# Side-chain swaps in a nanobody against an Oceanospirillum cyclase

An arginine stands on a helix of this Oceanospirillum cyclase, between a glutamate and a nonpolar patch that runs to a neighbouring strand. A nanobody facing this site was varied, each candidate being compared with the reference, the best design up to that point. All structures and effects on binding were computed, and none came from an experiment.

Target sequence: MAMFVVNHKVNDFSTWKLVYDAHQATRNKFGIHDHFVIQSENDPNDVTIIGEGTEQHLRAFLASDELLNAMHSAGVIGEPKVIVGEDCL

Starting nanobody: QVQLVESGGGSVQAGGSLRLSCAASGRTSSISAVAWFRQAPGKERENVAVIRLSSGSTYYAESVKGRFTISRDNAKNTVYLQMNSLKPEDTAVYYCAALFIWFDDSIREEDYGYWGQGTQVTVSS

A model of the two together, with the target as the first chain:
């Protein structure tokens, strides 16, 4: 299992969160499991998601129409920053 | 949706040059990178070059380095592949592909969600 960190800005967190929560079934289908959703202390629309999946599942999800459509509907702004790696604790 | 259309393919003698174009339409603001791939008959599709649209950073497969140049014209939503010093081994169908979320080196074809229909390049000796 790989860990992922995704950071992006959104137009409005409450709107984004509704779409994000509705997208859970699609994430499960891709084998993607979130652990944390974090708002920045200094900007409630600066959102970080931390979770896990296999590298293969993460690449398929990140390339999918399903994610692109969800990000558009959720009001994600700009290019997400993505880190994929291992938990070293 | 993003649509990609390649053009500029054709036949050329070895040592010649061609310039391929990849025109993007639709949700082009979502595109993070554009890549060229190629597939020769009986071979797997391989990455040729990548350009990251935000920074202009480029990557080239070792087999084309120094001969091919990937570039962009953001005003036209178009990416180019200038192919110089062409060899018979460059004969392939060339595809452009778009990636929305960059991570790692993003040179694998499974990272790219949208693909053009391809354009044939034939290099005769």
């Amino acid at each position: 299992m790989a860990m992922f960190v995704v950071n992006h800005k959104v137009n409005d967190f409450s709107t984004w969160k509704l779409v994000y929560d509705a997208h859970q079934a699609t994430r499960n289908k891709f084998g993607i499991h979130d652990h944390f959703v974090i708002q920045s202390e200094n900007d409630p629309n600066d959102v970080t998601i931390i979770g896990e999946g296999t590298e293969q599942h993460l690449r398929a999800f990140l390339a999918s129409d399903e994610l692109l459509n969800a990000m558009h509907s959720a009001g994600v702004i700009g290019e997400p920053k993505v880190i994929v790696g291992e938990d070293c604790l | 949706q993003v649509q990609l259309v390649e053009s500029g393919g054709g036949s050329v003698q070895a040592g010649g040059s061609l310039r391929l174009s990849c025109a993007a339409s639709g949700r082009t603001s979502s595109i993070s990178a554009v890549a060229w791939f190629r597939q020769a008959p009986g071979k797997e599709r391989e990455n040729v070059a990548v350009i990251r649209l935000s920074s202009g950073s480029t990557y080239y497969a070792e087999s084309v380095k120094g001969r091919f140049t990937i570039s962009r014209d953001n005003a036209k939503n178009t990416v180019y592949l200038q192919m110089n010093s062409l060899k018979p081994e460059d004969t392939a169908v060339y595809y452009c592909a778009a990636l929305f979320i960059w991570f790692d080196d993003s040179i694998r074809e499974e990272d790219y969600g949208y693909w053009g229909q391809g354009t044939q390049v034939t290099v005769s000796s």

Numbering runs sequentially along each chain rather than by an antibody scheme. The binder's CDR3 loop made most of the starting contacts, setting Phe100, Ile101 and Phe103 against the nonpolar patch and Asp104 and Asp111 against target Arg59.

## Ile101→Tyr

This CDR3 swap was predicted to weaken binding. Isoleucine had nestled among target Leu62, Leu67, Met71 and Val82, whereas the tyrosine candidate could not be placed reliably. A large ring with a polar tip probably suited this greasy hollow poorly.

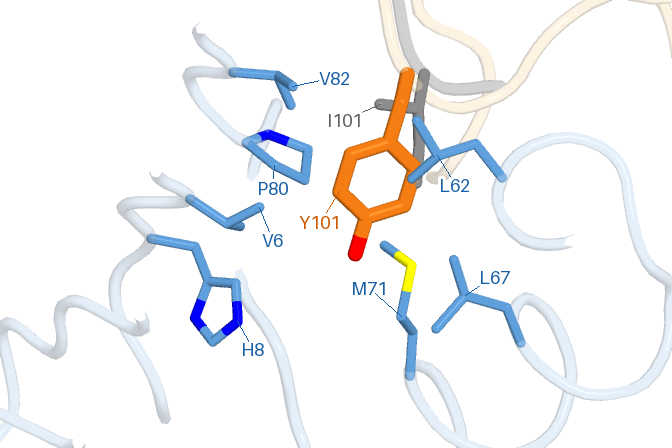
Ile101→Tyr near target Leu62, Leu67, Met71 and Val82, with the old side chain gray, the new one orange and target residues blue. In every panel, a dashed line is a polar contact in that particular model; the text goes by what most predictions agree on, which may be fewer bonds.

## Arg27→Gly, Ile101→Phe and Tyr112→Lys

Predicted affinity fell, and the binding position became uncertain. Glycine removed a CDR1 side chain that had hydrogen-bonded to target Asn69 and leaned on His72. Phenylalanine put a ring at 101, and lysine replaced a tyrosine that only grazed target Ala63. No single swap could be blamed.

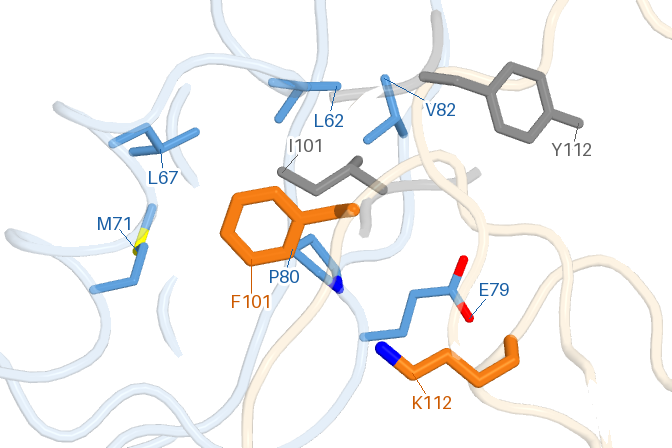
Ile101→Phe and Tyr112→Lys, with target Leu62, Leu67, Met71 and Val82.

## Leu99→Ser, Ile101→Leu and Glu110→Asp

This candidate was predicted to bind far more tightly and became the reference. Leu101 kept target Leu62, Met71 and Val82 but traded Leu67 for Pro80. Asp110 added a salt bridge to target Arg59, while binder Asp104 lost its own. Neither residue at 99 touched the target steadily. The gain belonged to the set, although the changed contacts suggested a better-seated CDR3.

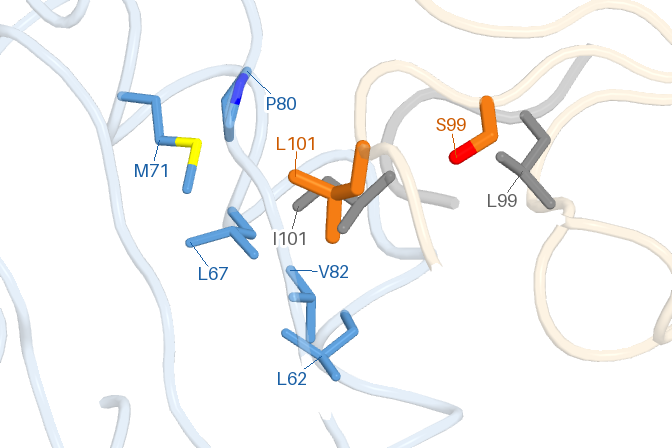
Ile101→Leu and Leu99→Ser, with target Leu62, Met71, Pro80 and Val82.

## Gly113→Trp

Predicted affinity fell sharply. The CDR3 glycine had just brushed target Ala63, and tryptophan left no dependable model of the complex. There may have been no room for its rings.

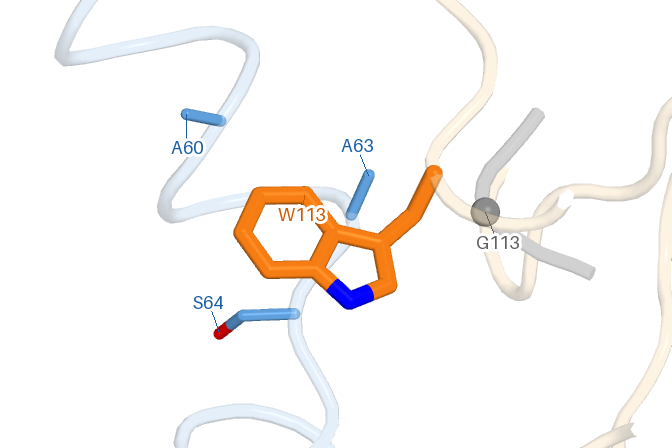
Gly113→Trp beside target Ala60, Ala63 and Ser64.

## Phe103→Trp

The swap was predicted to be strongly deleterious. Phenylalanine had rested against target Leu62 and Val82, but the tryptophan candidate found no clear position. A larger ring system apparently fitted less well between helix and strand.

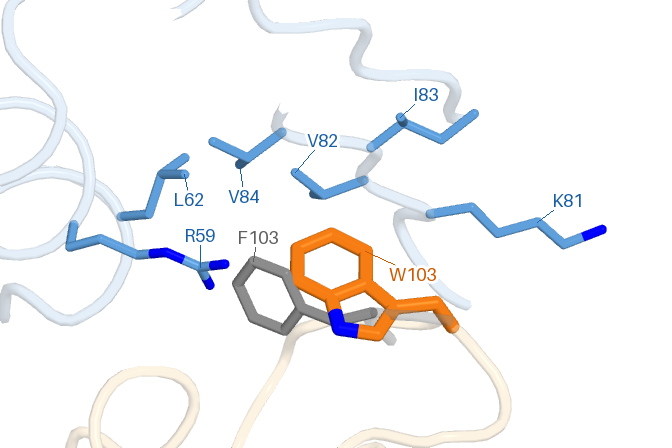
Phe103→Trp, laid onto the earlier design's pose, near target Leu62, Val82 and Val84.

## Gly113→Ala

This candidate was far inferior by the score, and its placement was unreliable. Since even a methyl group was poorly tolerated, the binder probably needed glycine here, either for close approach to target Ala63 or for a backbone shape that other residues adopt reluctantly.

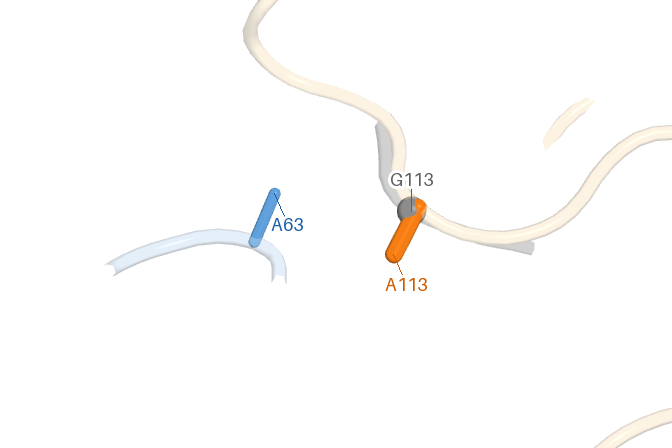
Gly113→Ala beside target Ala63.

## Tyr114→Arg

The arginine candidate was predicted to bind more weakly. A salt bridge replaced tyrosine's hydrogen bond to target Asp65, but binder Gln1, Arg27 and Leu101 lost contact with target Asp65, Leu68 and Met71, respectively. Exposed charge pairs compete with water, and this one seemingly did not repay the lost packing.

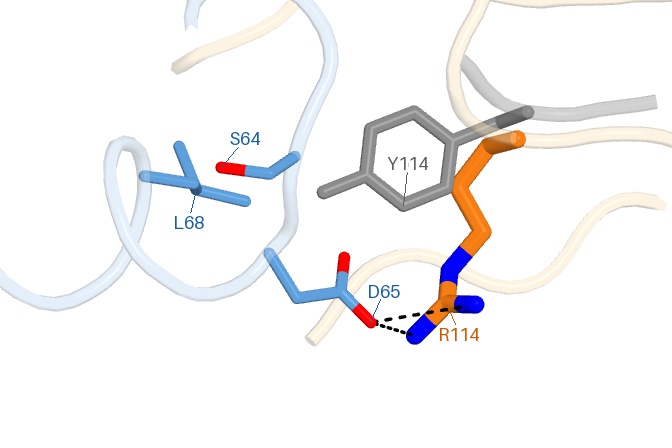
Tyr114→Arg with target Ser64, Asp65 and Leu68.

## Leu101→Ile

Restoring isoleucine was predicted to weaken binding. It held target Leu62 and Val82 but lost Met71 and Pro80. Leucine branches farther from the backbone and apparently filled the hollow better. This isolated reversal supported giving Leu101 some credit for the earlier three-swap gain.

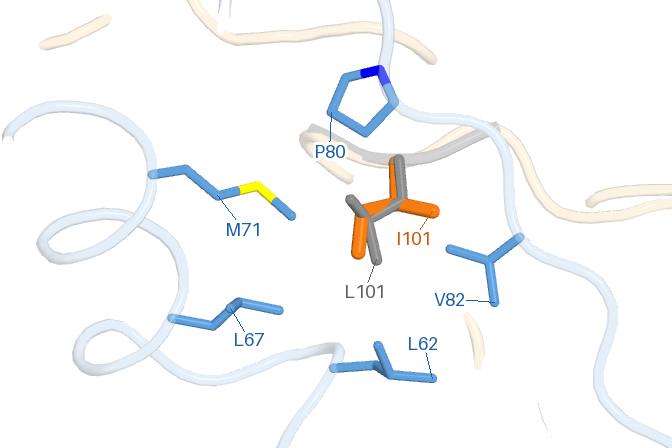
Leu101→Ile among target Leu62, Leu67, Met71, Pro80 and Val82.

## Phe100→Glu, Phe103→Tyr and Asp111→Thr

Together these were predicted to be highly deleterious, leaving no trustworthy pose. Glutamate put a charge where a ring had covered target Leu67, Leu68 and Met71. Tyrosine added a hydroxyl near target Leu62 and Val82, and threonine removed a salt-bridge partner of Arg59. Any of them could have contributed.

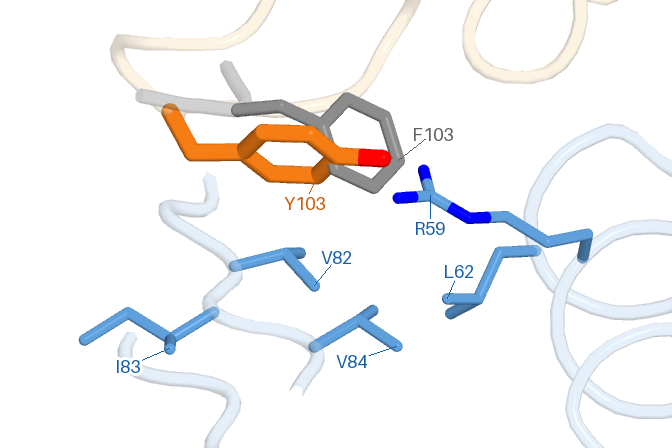
Phe103→Tyr, laid onto the earlier design's pose, near target Arg59, Leu62 and Val82.

## Asp110→Tyr

Predicted affinity fell steeply, and the model no longer settled on a position. Aspartate had lain against target Arg59 and paired with its charge. Tyrosine was both neutral and bulky, and either property might have mattered.

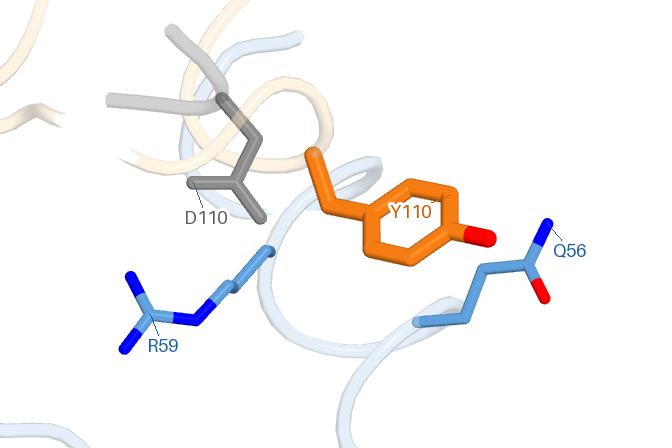
Asp110→Tyr near target Gln56 and Arg59.

## Ser32→Val

This CDR1 swap was predicted to strengthen binding greatly and was carried forward. Serine had touched and hydrogen-bonded to target Glu79, and valine kept only the touch. It may have covered the glutamate's carbon stem better or steadied CDR1, but the contacts alone did not explain the gain.

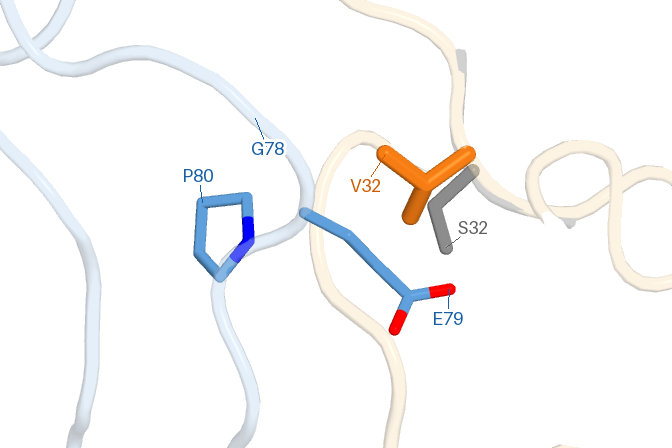
Ser32→Val beside target Gly78, Glu79 and Pro80.

## Arg27→Tyr

Tyrosine was inferior by the score. Both side chains lay against target Leu68 and His72, but the hydrogen bond moved from Asn69 to His72. Arginine's flexible reach to Asn69 was perhaps worth more.

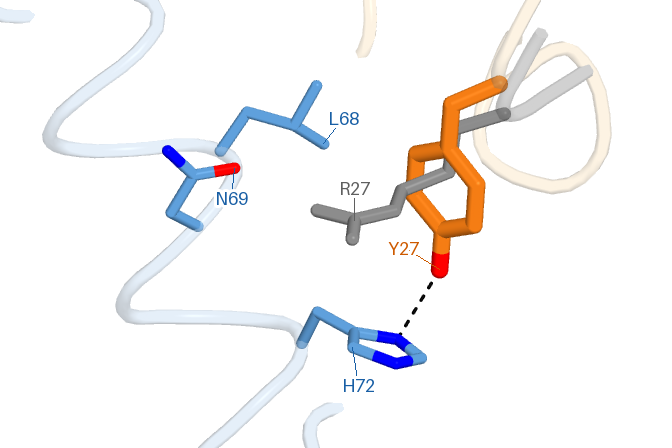
Arg27→Tyr with target Leu68, Asn69 and His72.

## Ser106→Pro

Predicted affinity rose, making this candidate the reference. Neither residue contacted the target steadily, yet binder Asp104 gained a backbone hydrogen bond to target Val82, and Phe100 reached Ala63. Target Arg59 drew against binder Asp111 while parting from Phe103 and Asp110, so the Asp110 salt bridge appeared dispensable. Proline restricts the backbone and may have held CDR3 in a favorable shape.

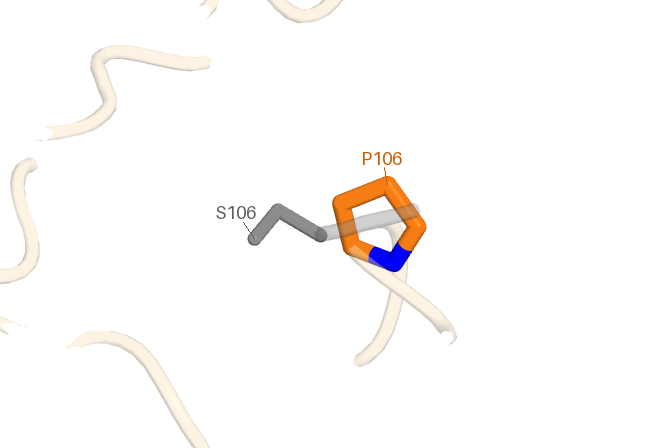
Ser106→Pro, with no target residue close enough to be drawn.

## Arg108→Pro

This candidate was predicted to bind far more weakly and could not be positioned with confidence. The binder's arginine had formed a salt bridge with target Glu55 and lain along Arg59 despite their like charges. Proline could do neither and may also have distorted the loop.

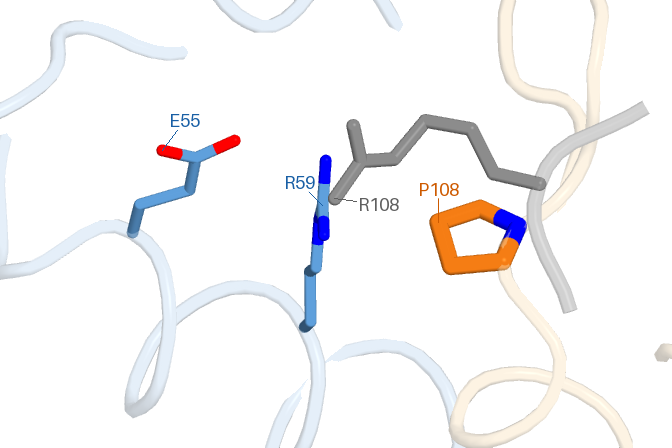
Arg108→Pro near target Glu55 and Arg59.

## Phe103→Leu

The swap was predicted to weaken binding severely. Phenylalanine had spanned target Leu62, Val82 and Val84, while leucine merely skimmed Val82. Binder Asp111 also stopped resting against target Arg59. With tryptophan also disfavored, the site seemed to select for size and shape as well as greasiness.

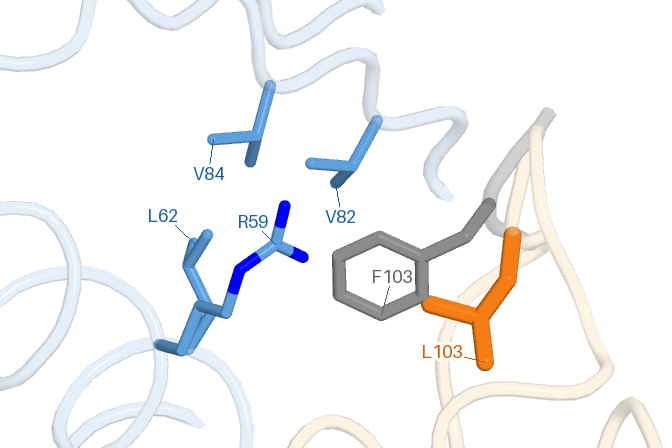
Phe103→Leu with target Arg59, Leu62, Val82 and Val84.

## Trp102→Asp

Aspartate was far inferior by the score. The backbone hydrogen bonds to target Pro80 and Val82 survived, and the new side chain touched Lys81. However, a negative charge now sat near target Glu79, where tryptophan had rested, and binder Arg52 lost its salt bridge to that glutamate. Repulsion and lost packing were the likely costs.

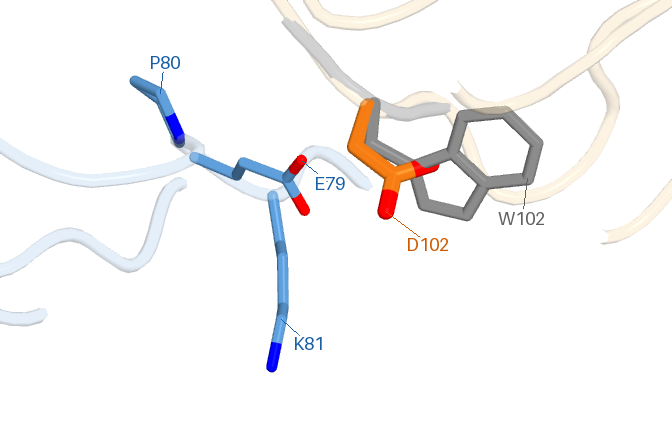
Trp102→Asp beside target Glu79, Pro80 and Lys81.

## The final design and what the target asks for

The best design carried Ser32→Val, Leu99→Ser, Ile101→Leu, Ser106→Pro and Glu110→Asp. It was predicted to bind far more tightly than the starting nanobody, with a confidently modelled interface.

Final nanobody: QVQLVESGGGSVQAGGSLRLSCAASGRTSSIVAVAWFRQAPGKERENVAVIRLSSGSTYYAESVKGRFTISRDNAKNTVYLQMNSLKPEDTAVYYCAASFLWFDDPIREDDYGYWGQGTQVTVSS

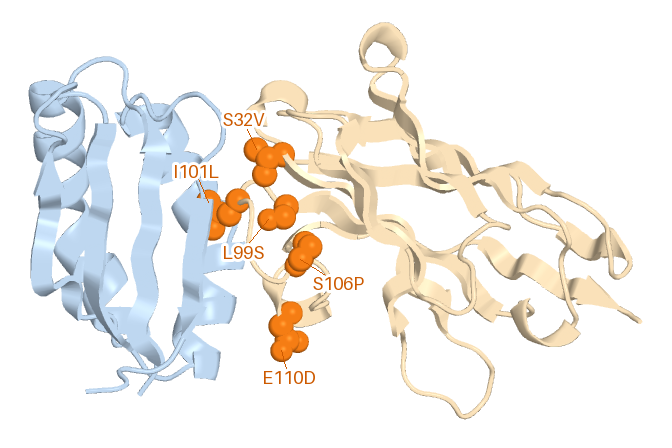
The final complex, with the target pale blue, the binder pale orange and side chains that differ from the start as orange spheres.

The predictions favored a closely fitted nonpolar core in CDR3: leucine at 101 against target Leu62, Met71, Pro80 and Val82, phenylalanine at 103 across Leu62, Val82 and Val84, and tryptophan at 102 over Glu79. Binder Phe100 covered target Leu67, Leu68 and Met71, though it was never swapped alone. Backbone hydrogen bonds from binder residues 102 and 104 tied the loop to the target's strand.

Around that core, the favored design paired binder Arg108 with target Glu55, Asp111 with Arg59, Arg52 with Glu79, Arg27 with Asn69 and Tyr114 with Asp65. Valine was preferred at binder position 32, proline at 106 and glycine at 113.

The predictions argued against aromatic rings at 101, larger or smaller replacements at 103, tyrosine at 110, proline at 108, added bulk at 113, and an acid at 102 facing target Glu79.